Interviewer: The target is the ribonuclease P protein component from Actinomycetes.

Target sequence: MVVHLATRDDETARGARAGFIVSKAVGPAVTRNKVKRRLRHLAAPRLAGWPNGTDVVVRALPAAATISFQRLSRDVDEALAILSRSRRC

Starting minibinder sequence: HHKKKLTLYAVIWIDENEEGDADVYIRIFIEEKTKKGPVLVFEMTIKMIMPPDDKKTKKKAKKIAKKLAKAIAKKFKEEGLADEMDIVVVQQ

The predicted pose of the binder on its target:
């Protein structure tokens, strides 16, 4: 799982949100939609309390199609924790 | 043997602003695939304010994102920063 950080430069922007890239390398459309739903479900509550106007782009690697939900949850937590630290200072 | 292959991801967000227009963000990420995994080598964001016609605005935003991605990819190849460039455009 690859995670990128960007910002909106608009003070009217509220909260943090995630966008998702799930390419054909992950699998057929049914599989890609399932991976996207899982990542969206995991990311949304974990972005609560992040700075307003923060956009996070989550790119799924092919392994996301076959790993357990618990492993995916851990990967999301670790990736977001790293990003949160890189914004301090 | 010395081929450098990069992938350009163009991600489109469209938000409605307080004026009722569309705030369109085109976020470019270029990754190099390495043995240790993907590495980000370039990022860029363009914000545009467009009319609120969702269907027409979506089509135009996607067209602009594709043209921009192609222009950036062409420049990377011309400058020797990549031998091959893949382009992936995603609308949120």
């Amino acid at each position: 799982m690859v995670v990128h950080l960007a910002t909106r430069d608009d003070e009217t922007a509220r909260g943090a949100r995630a966008g998702f890239i799930v390419s054909k390398a992950v699998g057929p459309a049914v599989t890609r939609n399932k991976v996207k739903r899982r990542l969206r479900h995991l990311a949304a509550p974990r972005l609560a309390g992040w700075p307003n106007g923060t956009d996070v782009v989550v790119r799924a690697l092919p392994a996301a199609a076959t790993i357990s939900f618990q492993r995916l949850s851990r990967d999301v937590d670790e990736a977001l924790a790293i990003l949160s630290r890189s914004r301090r200072c | 043997h010395h081929k450098k292959k990069l992938t350009l991801y163009a991600v489109i967000w469209i938000d409605e602003n307080e004026e009722g227009d569309a705030d369109v963000y085109i976020r470019i990420f270029i990754e190099e695939k390495t043995k240790k995994g993907p590495v980000l080598v370039f990022e860029m964001t363009i914000k545009m304010i467009m009319p609120p016609d969702d269907k027409k605005t979506k089509k135009k935003a996607k067209k602009i994102a594709k043209k921009l991605a192609k222009a950036i990819a062409k420049k990377f190849k011309e400058e020797g920063l990549a031998d091959e460039m893949d382009i992936v455009v995603v609308q949120q």

Designer: None of these binders has been made or tested, so every structure and outcome here is a prediction.

Interviewer: Is p.Glu31Gln, in the binder's second strand, likely to make it stickier?

Designer: No, it is predicted to be far less sticky. Glu31 hydrogen-bonds to target His4, forms a salt bridge with target Arg59 and packs against both. With glutamine, no reliable bound arrangement emerges. Glutamine has a similar shape but is neutral, which suggests the charge matters.

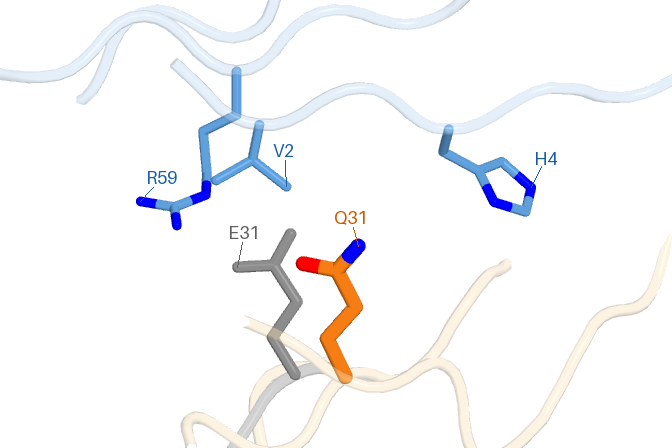
The p.Glu31Gln swap, with the old side chain gray, the new one orange, and target Val2, His4 and Arg59 blue. Throughout, dashed lines are the polar contacts of just the one model drawn; the text counts only contacts that most of the models share.

Interviewer: With p.Trp13Leu and p.Glu18Ser, how does the binder compare with the starting design?

Designer: Predicted binding is far worse. First-strand Trp13 lies across target Arg17, Gly19, Asp55 and Val57, while Glu18, in a loop, touches target Thr12. The variant cannot be placed with confidence. Leucine may cover too little of that broad patch, but either swap could be responsible.

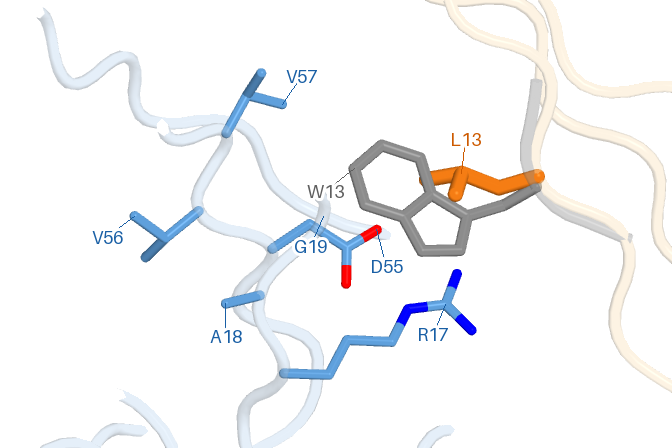
The p.Trp13Leu swap overlaid on the earlier pose, near target Arg17, Gly19, Asp55 and Val57.

Interviewer: How would you characterise p.Glu31Tyr with p.Leu40Ser?

Designer: Very unfavourable for modelled binding. Glu31 and third-strand Leu40 both rest against target His4, and their replacements leave the docking uncertain. Losing the salt bridge and a nonpolar contact together plausibly undermines this patch.

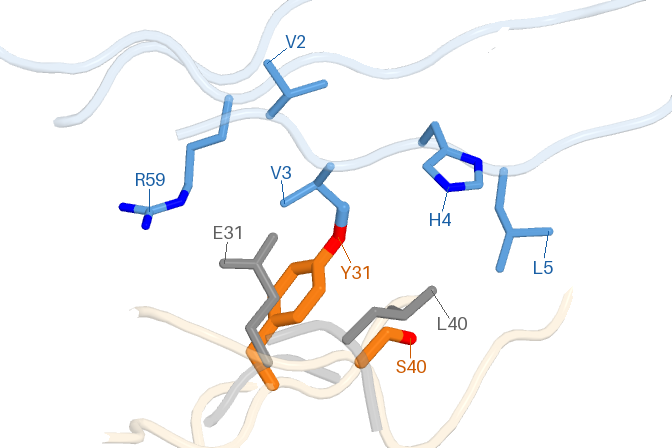
The p.Glu31Tyr and p.Leu40Ser swaps, with target Val2, His4 and Arg59.

Interviewer: Do p.Arg27Glu and p.Leu40Phe make the binder less effective?

Designer: Yes, far less effective in the prediction. Second-strand Arg27 packs against target Ala6, hydrogen-bonds to the backbone of target Thr7 and forms a salt bridge with target Asp55. The variant has no dependable placement. Glutamate could repel that aspartate, or phenylalanine could crowd target His4.

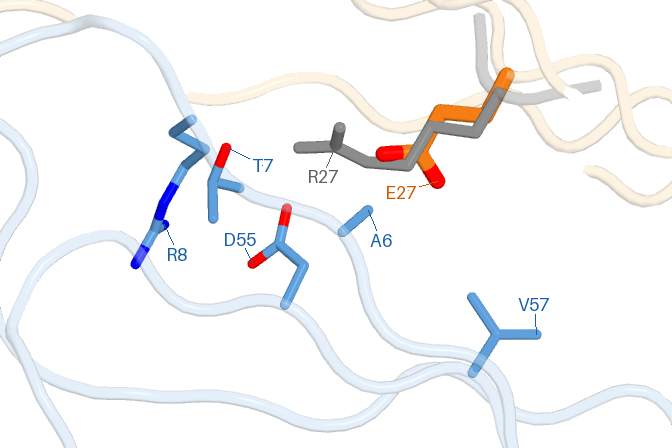
The p.Arg27Glu swap overlaid on the earlier pose, near target Ala6, Thr7 and Asp55.

Interviewer: Do p.Arg27Lys and p.Gln92Arg tighten or loosen the modelled complex?

Designer: They loosen it greatly. Gln92, at the binder's end, touches target Gly19 and Phe20 and hydrogen-bonds to the latter's backbone. The new contacts are unclear. Lysine keeps the charge at position 27, so the trouble may be its different shape, the new arginine at 92, or both.

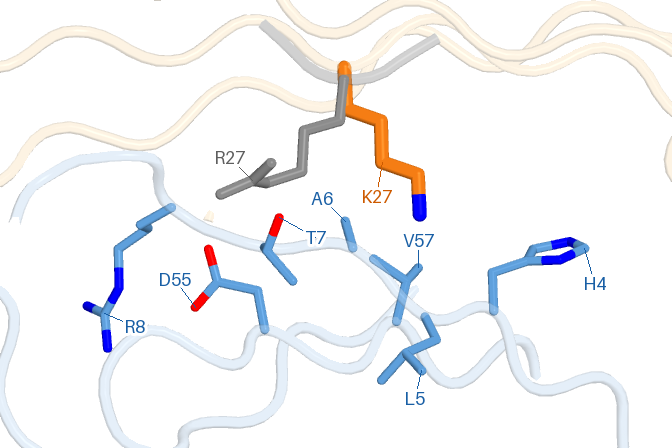
The p.Arg27Lys swap overlaid on the earlier pose, near target Ala6, Thr7 and Asp55.

Interviewer: Are p.Trp13Tyr and p.Glu31Gln likely to make the binder stickier?

Designer: No, it is expected to be far less sticky, with no convincing fit. Tyrosine offers a smaller ring to the patch around target Val57. However, glutamine at binder position 31 is already very damaging alone, so this says little about the tyrosine.

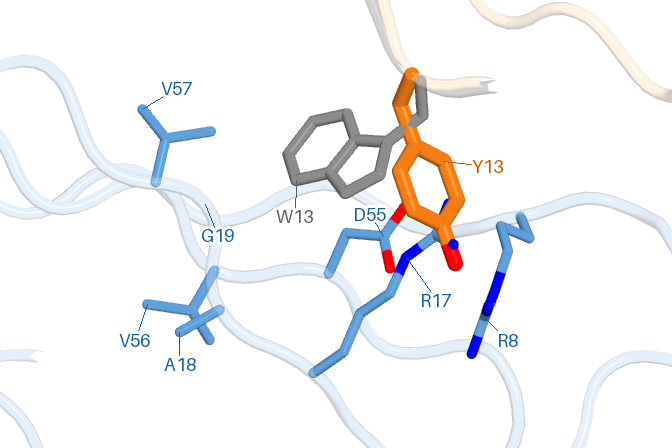
The p.Trp13Tyr swap overlaid on the earlier pose, near target Arg17, Gly19, Asp55 and Val57.

Interviewer: After p.Glu43Asp, in the third strand, how does binding compare?

Designer: It is predicted to be worse than in the starting design. Glu43 only grazes target Leu5, yet shortening it leaves the complex uncertain. So faint a contact does not explain the loss.

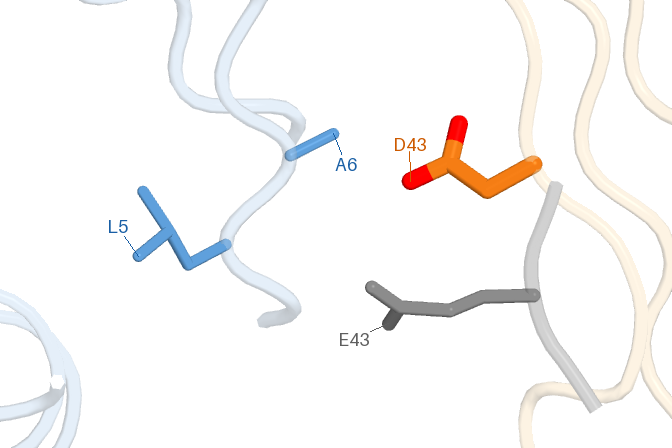
The p.Glu43Asp swap, with target Leu5 and Ala6.

Interviewer: What is the effect of p.Asp15Asn, in the first strand?

Designer: Unfavourable: computed binding suffers. Asp15 forms a salt bridge with target Arg17, and the variant has no trustworthy bound structure. Asparagine keeps the size but drops the charge, so that pairing probably helps hold the binder in place.

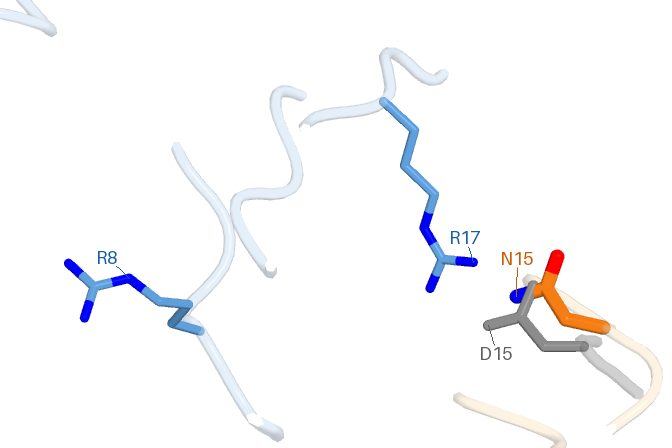
The p.Asp15Asn swap, with target Arg8 and Arg17.

Interviewer: Does p.Glu31Ser render the binder less effective?

Designer: Yes, much less effective in the model, and its position is unresolved. Serine is neutral and probably too short to span target His4 and Arg59. Together with the glutamine and tyrosine variants, this suggests that hydrogen-bonding ability alone cannot replace glutamate here.

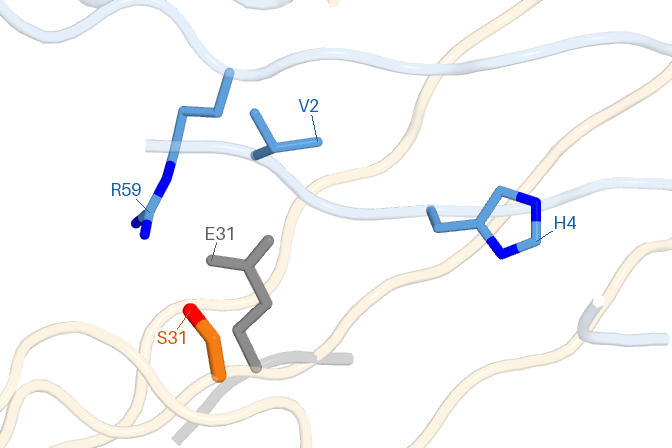
The p.Glu31Ser swap, with target Val2, His4 and Arg59.

Interviewer: Does p.Tyr9Phe, in the first strand, tighten or loosen the complex?

Designer: Neither; modelled binding is about the same, and the starting design stays. Tyr9 packs against target Ile21 and Arg59 and hydrogen-bonds to that arginine. Phenylalanine keeps the packing without the bond, so the ring seems to matter more than the hydroxyl.

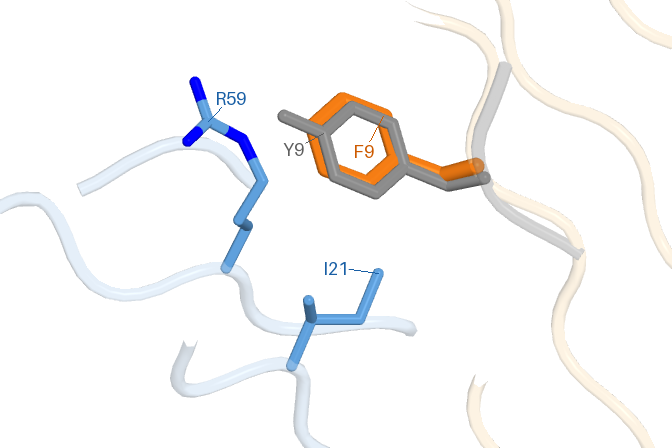
The p.Tyr9Phe swap, with target Ile21 and Arg59.

Interviewer: Is p.Phe29Arg, in the second strand, likely to make the binder stickier?

Designer: No, far less sticky, according to the prediction. Phe29 sits against target His4 and Val57, whereas the variant finds no clear seat. A flexible, charged side chain is probably a poor substitute for a flat, nonpolar ring there.

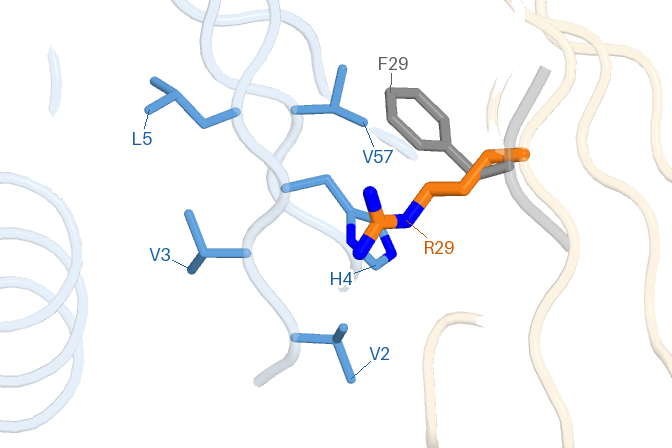
The p.Phe29Arg swap overlaid on the earlier pose, near target His4 and Val57.

Interviewer: Following p.Val88Glu, in the fourth strand, how does the binder compare?

Designer: It is predicted to bind better. Val88 has no lasting contact with the target, but glutamate touches target Ser23 and hydrogen-bonds to it. The longer, polar side chain apparently reaches a partner that valine cannot. This variant becomes the best design so far.

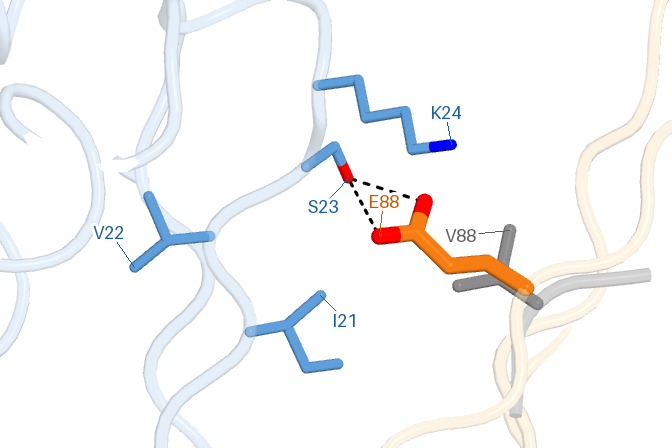
The p.Val88Glu swap, with target Ile21, Ser23 and Lys24.

Interviewer: How would you characterise adding p.Thr7Asn and p.Arg27Tyr to that design?

Designer: Favourable: predicted binding improves, and both swaps carry forward. Tyr27 keeps the packing against target Ala6 and Asp55, trading the salt bridge for a hydrogen bond to that aspartate. It loses the backbone bond to target Thr7, but also removes a positive charge near target Arg17, which may ease repulsion.

Elsewhere, binder Val11 gains contact with target Val57, binder Trp13 touches target Ala18, and binder Asp15 forms a salt bridge with target Arg8. Position 7, in the binder's first strand, makes no consistent target contact before or after. Tyrosine has the more visible role, but neither swap is isolated.

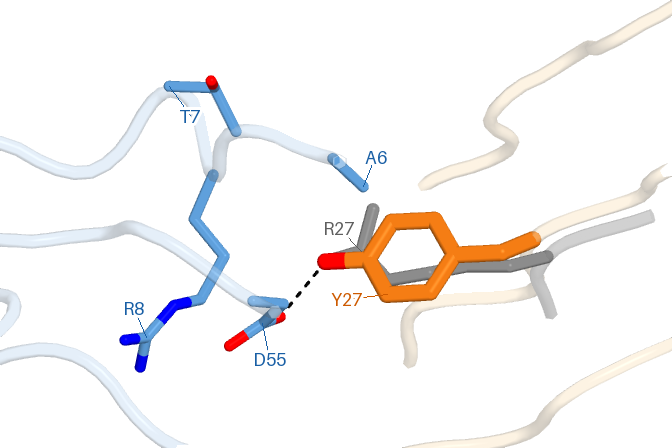
The p.Arg27Tyr swap, with target Ala6, Thr7, Arg8 and Asp55.

Interviewer: Does p.Tyr9Glu make this updated binder less effective?

Designer: Yes, computed binding is far weaker. Glutamate still touches target Ile21 and forms a salt bridge with target Arg59, but the ring's packing against that arginine is gone. Binder Leu40 also loses contact with target His4, and binder Glu88 loses its hydrogen bond to target Ser23. Since phenylalanine is tolerated in the starting design, ring packing seems worth more here than a charge pair.

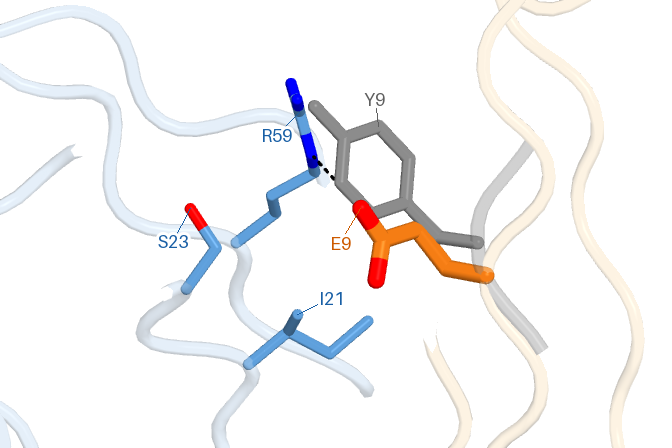
The p.Tyr9Glu swap, with target Ile21, Ser23 and Arg59.

Interviewer: Does p.Pro38Val, in the third strand, tighten or loosen the complex?

Designer: It loosens the modelled complex. Both proline and valine touch target Val2, and the differences lie elsewhere. Binder Tyr27 loses its packing and hydrogen bond with target Asp55, and binder Trp13 loses target Ala18. Binder Tyr25 gains a hydrogen bond to target Asp10, while binder Tyr27 and Phe29 pick up target Val57 and Ile21, respectively. Those gains apparently fail to compensate.

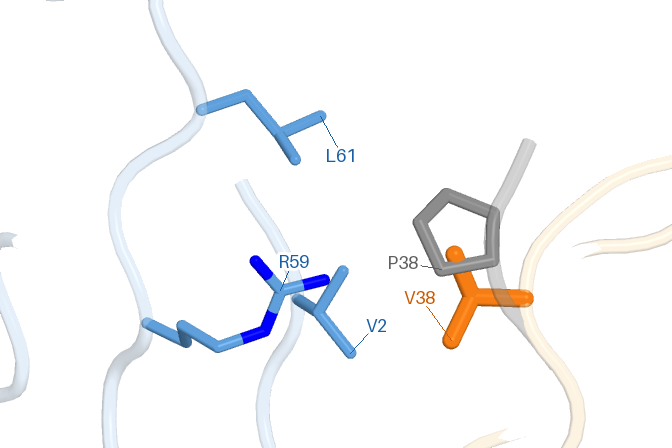
The p.Pro38Val swap, with target Val2, Arg59 and Leu61.

Interviewer: Is p.Phe29Gln likely to make the binder stickier?

Designer: No, it is predicted to be much less sticky than the best design so far. Without the ring against target His4 and Val57, no credible docking emerges. Neutral glutamine fares badly just as arginine does, pointing to lost nonpolar packing as the shared cause.

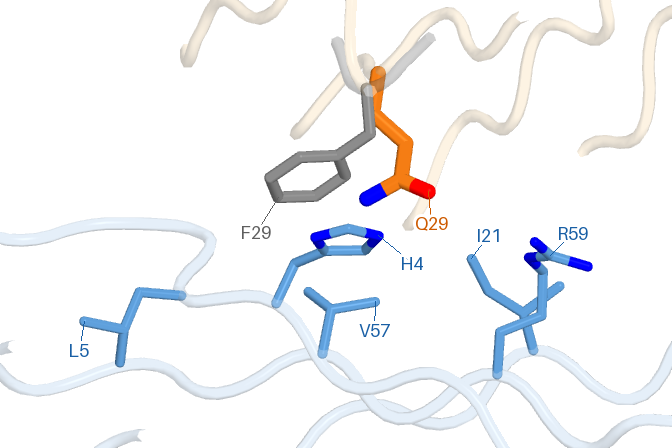
The p.Phe29Gln swap, with target His4, Ile21 and Val57.

Interviewer: With p.Pro38Tyr, how does the binder compare with the best design so far?

Designer: It binds better in the model, and the swap is kept. Tyrosine retains proline's contact with target Val2 and also reaches target Leu61, although binder Asp15 loses its salt bridge to target Arg8. The larger ring probably covers nonpolar surface that neither proline nor valine can span.

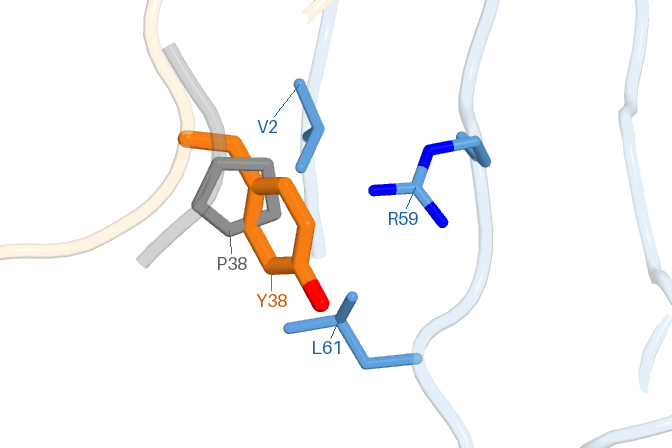
The p.Pro38Tyr swap, with target Val2, Arg59 and Leu61.

Interviewer: Which design is best overall?

Designer: The one carrying p.Thr7Asn, p.Arg27Tyr, p.Pro38Tyr and p.Val88Glu. It is predicted to bind far better than the start, with a confidently modelled interface.

Final sequence: HHKKKLNLYAVIWIDENEEGDADVYIYIFIEEKTKKGYVLVFEMTIKMIMPPDDKKTKKKAKKIAKKLAKAIAKKFKEEGLADEMDIEVVQQ

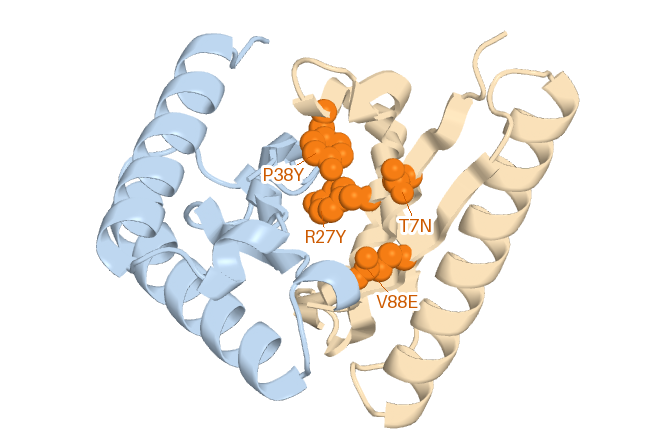
The whole final complex, with the target pale blue, the binder pale orange and the changed side chains as orange spheres.

Interviewer: What does this target want from a binder?

Designer: The predictions favour aromatic side chains laid across the target's strands. Binder Trp13 covers the patch around target Gly19 and Val57, and binder Phe29 meets target His4 and Val57. Tyrosine or phenylalanine at binder position 9 suits target Ile21 and Arg59, while binder Tyr38 spans target Val2 and Leu61. Binder Tyr27, favoured alongside Asn7, fits target Ala6 and Asp55. The binder's Val11, Leu40 and Val90 add nonpolar packing.

They also favour well-placed acidic groups on the binder: Glu31 for target His4 and Arg59, Asp15 for target Arg17, and Glu88 for target Ser23. They argue against neutralising binder positions 15 or 31, shortening Glu43, putting valine at 38, or trading the rings at 9 and 29 for flexible polar side chains, even when a salt bridge is on offer.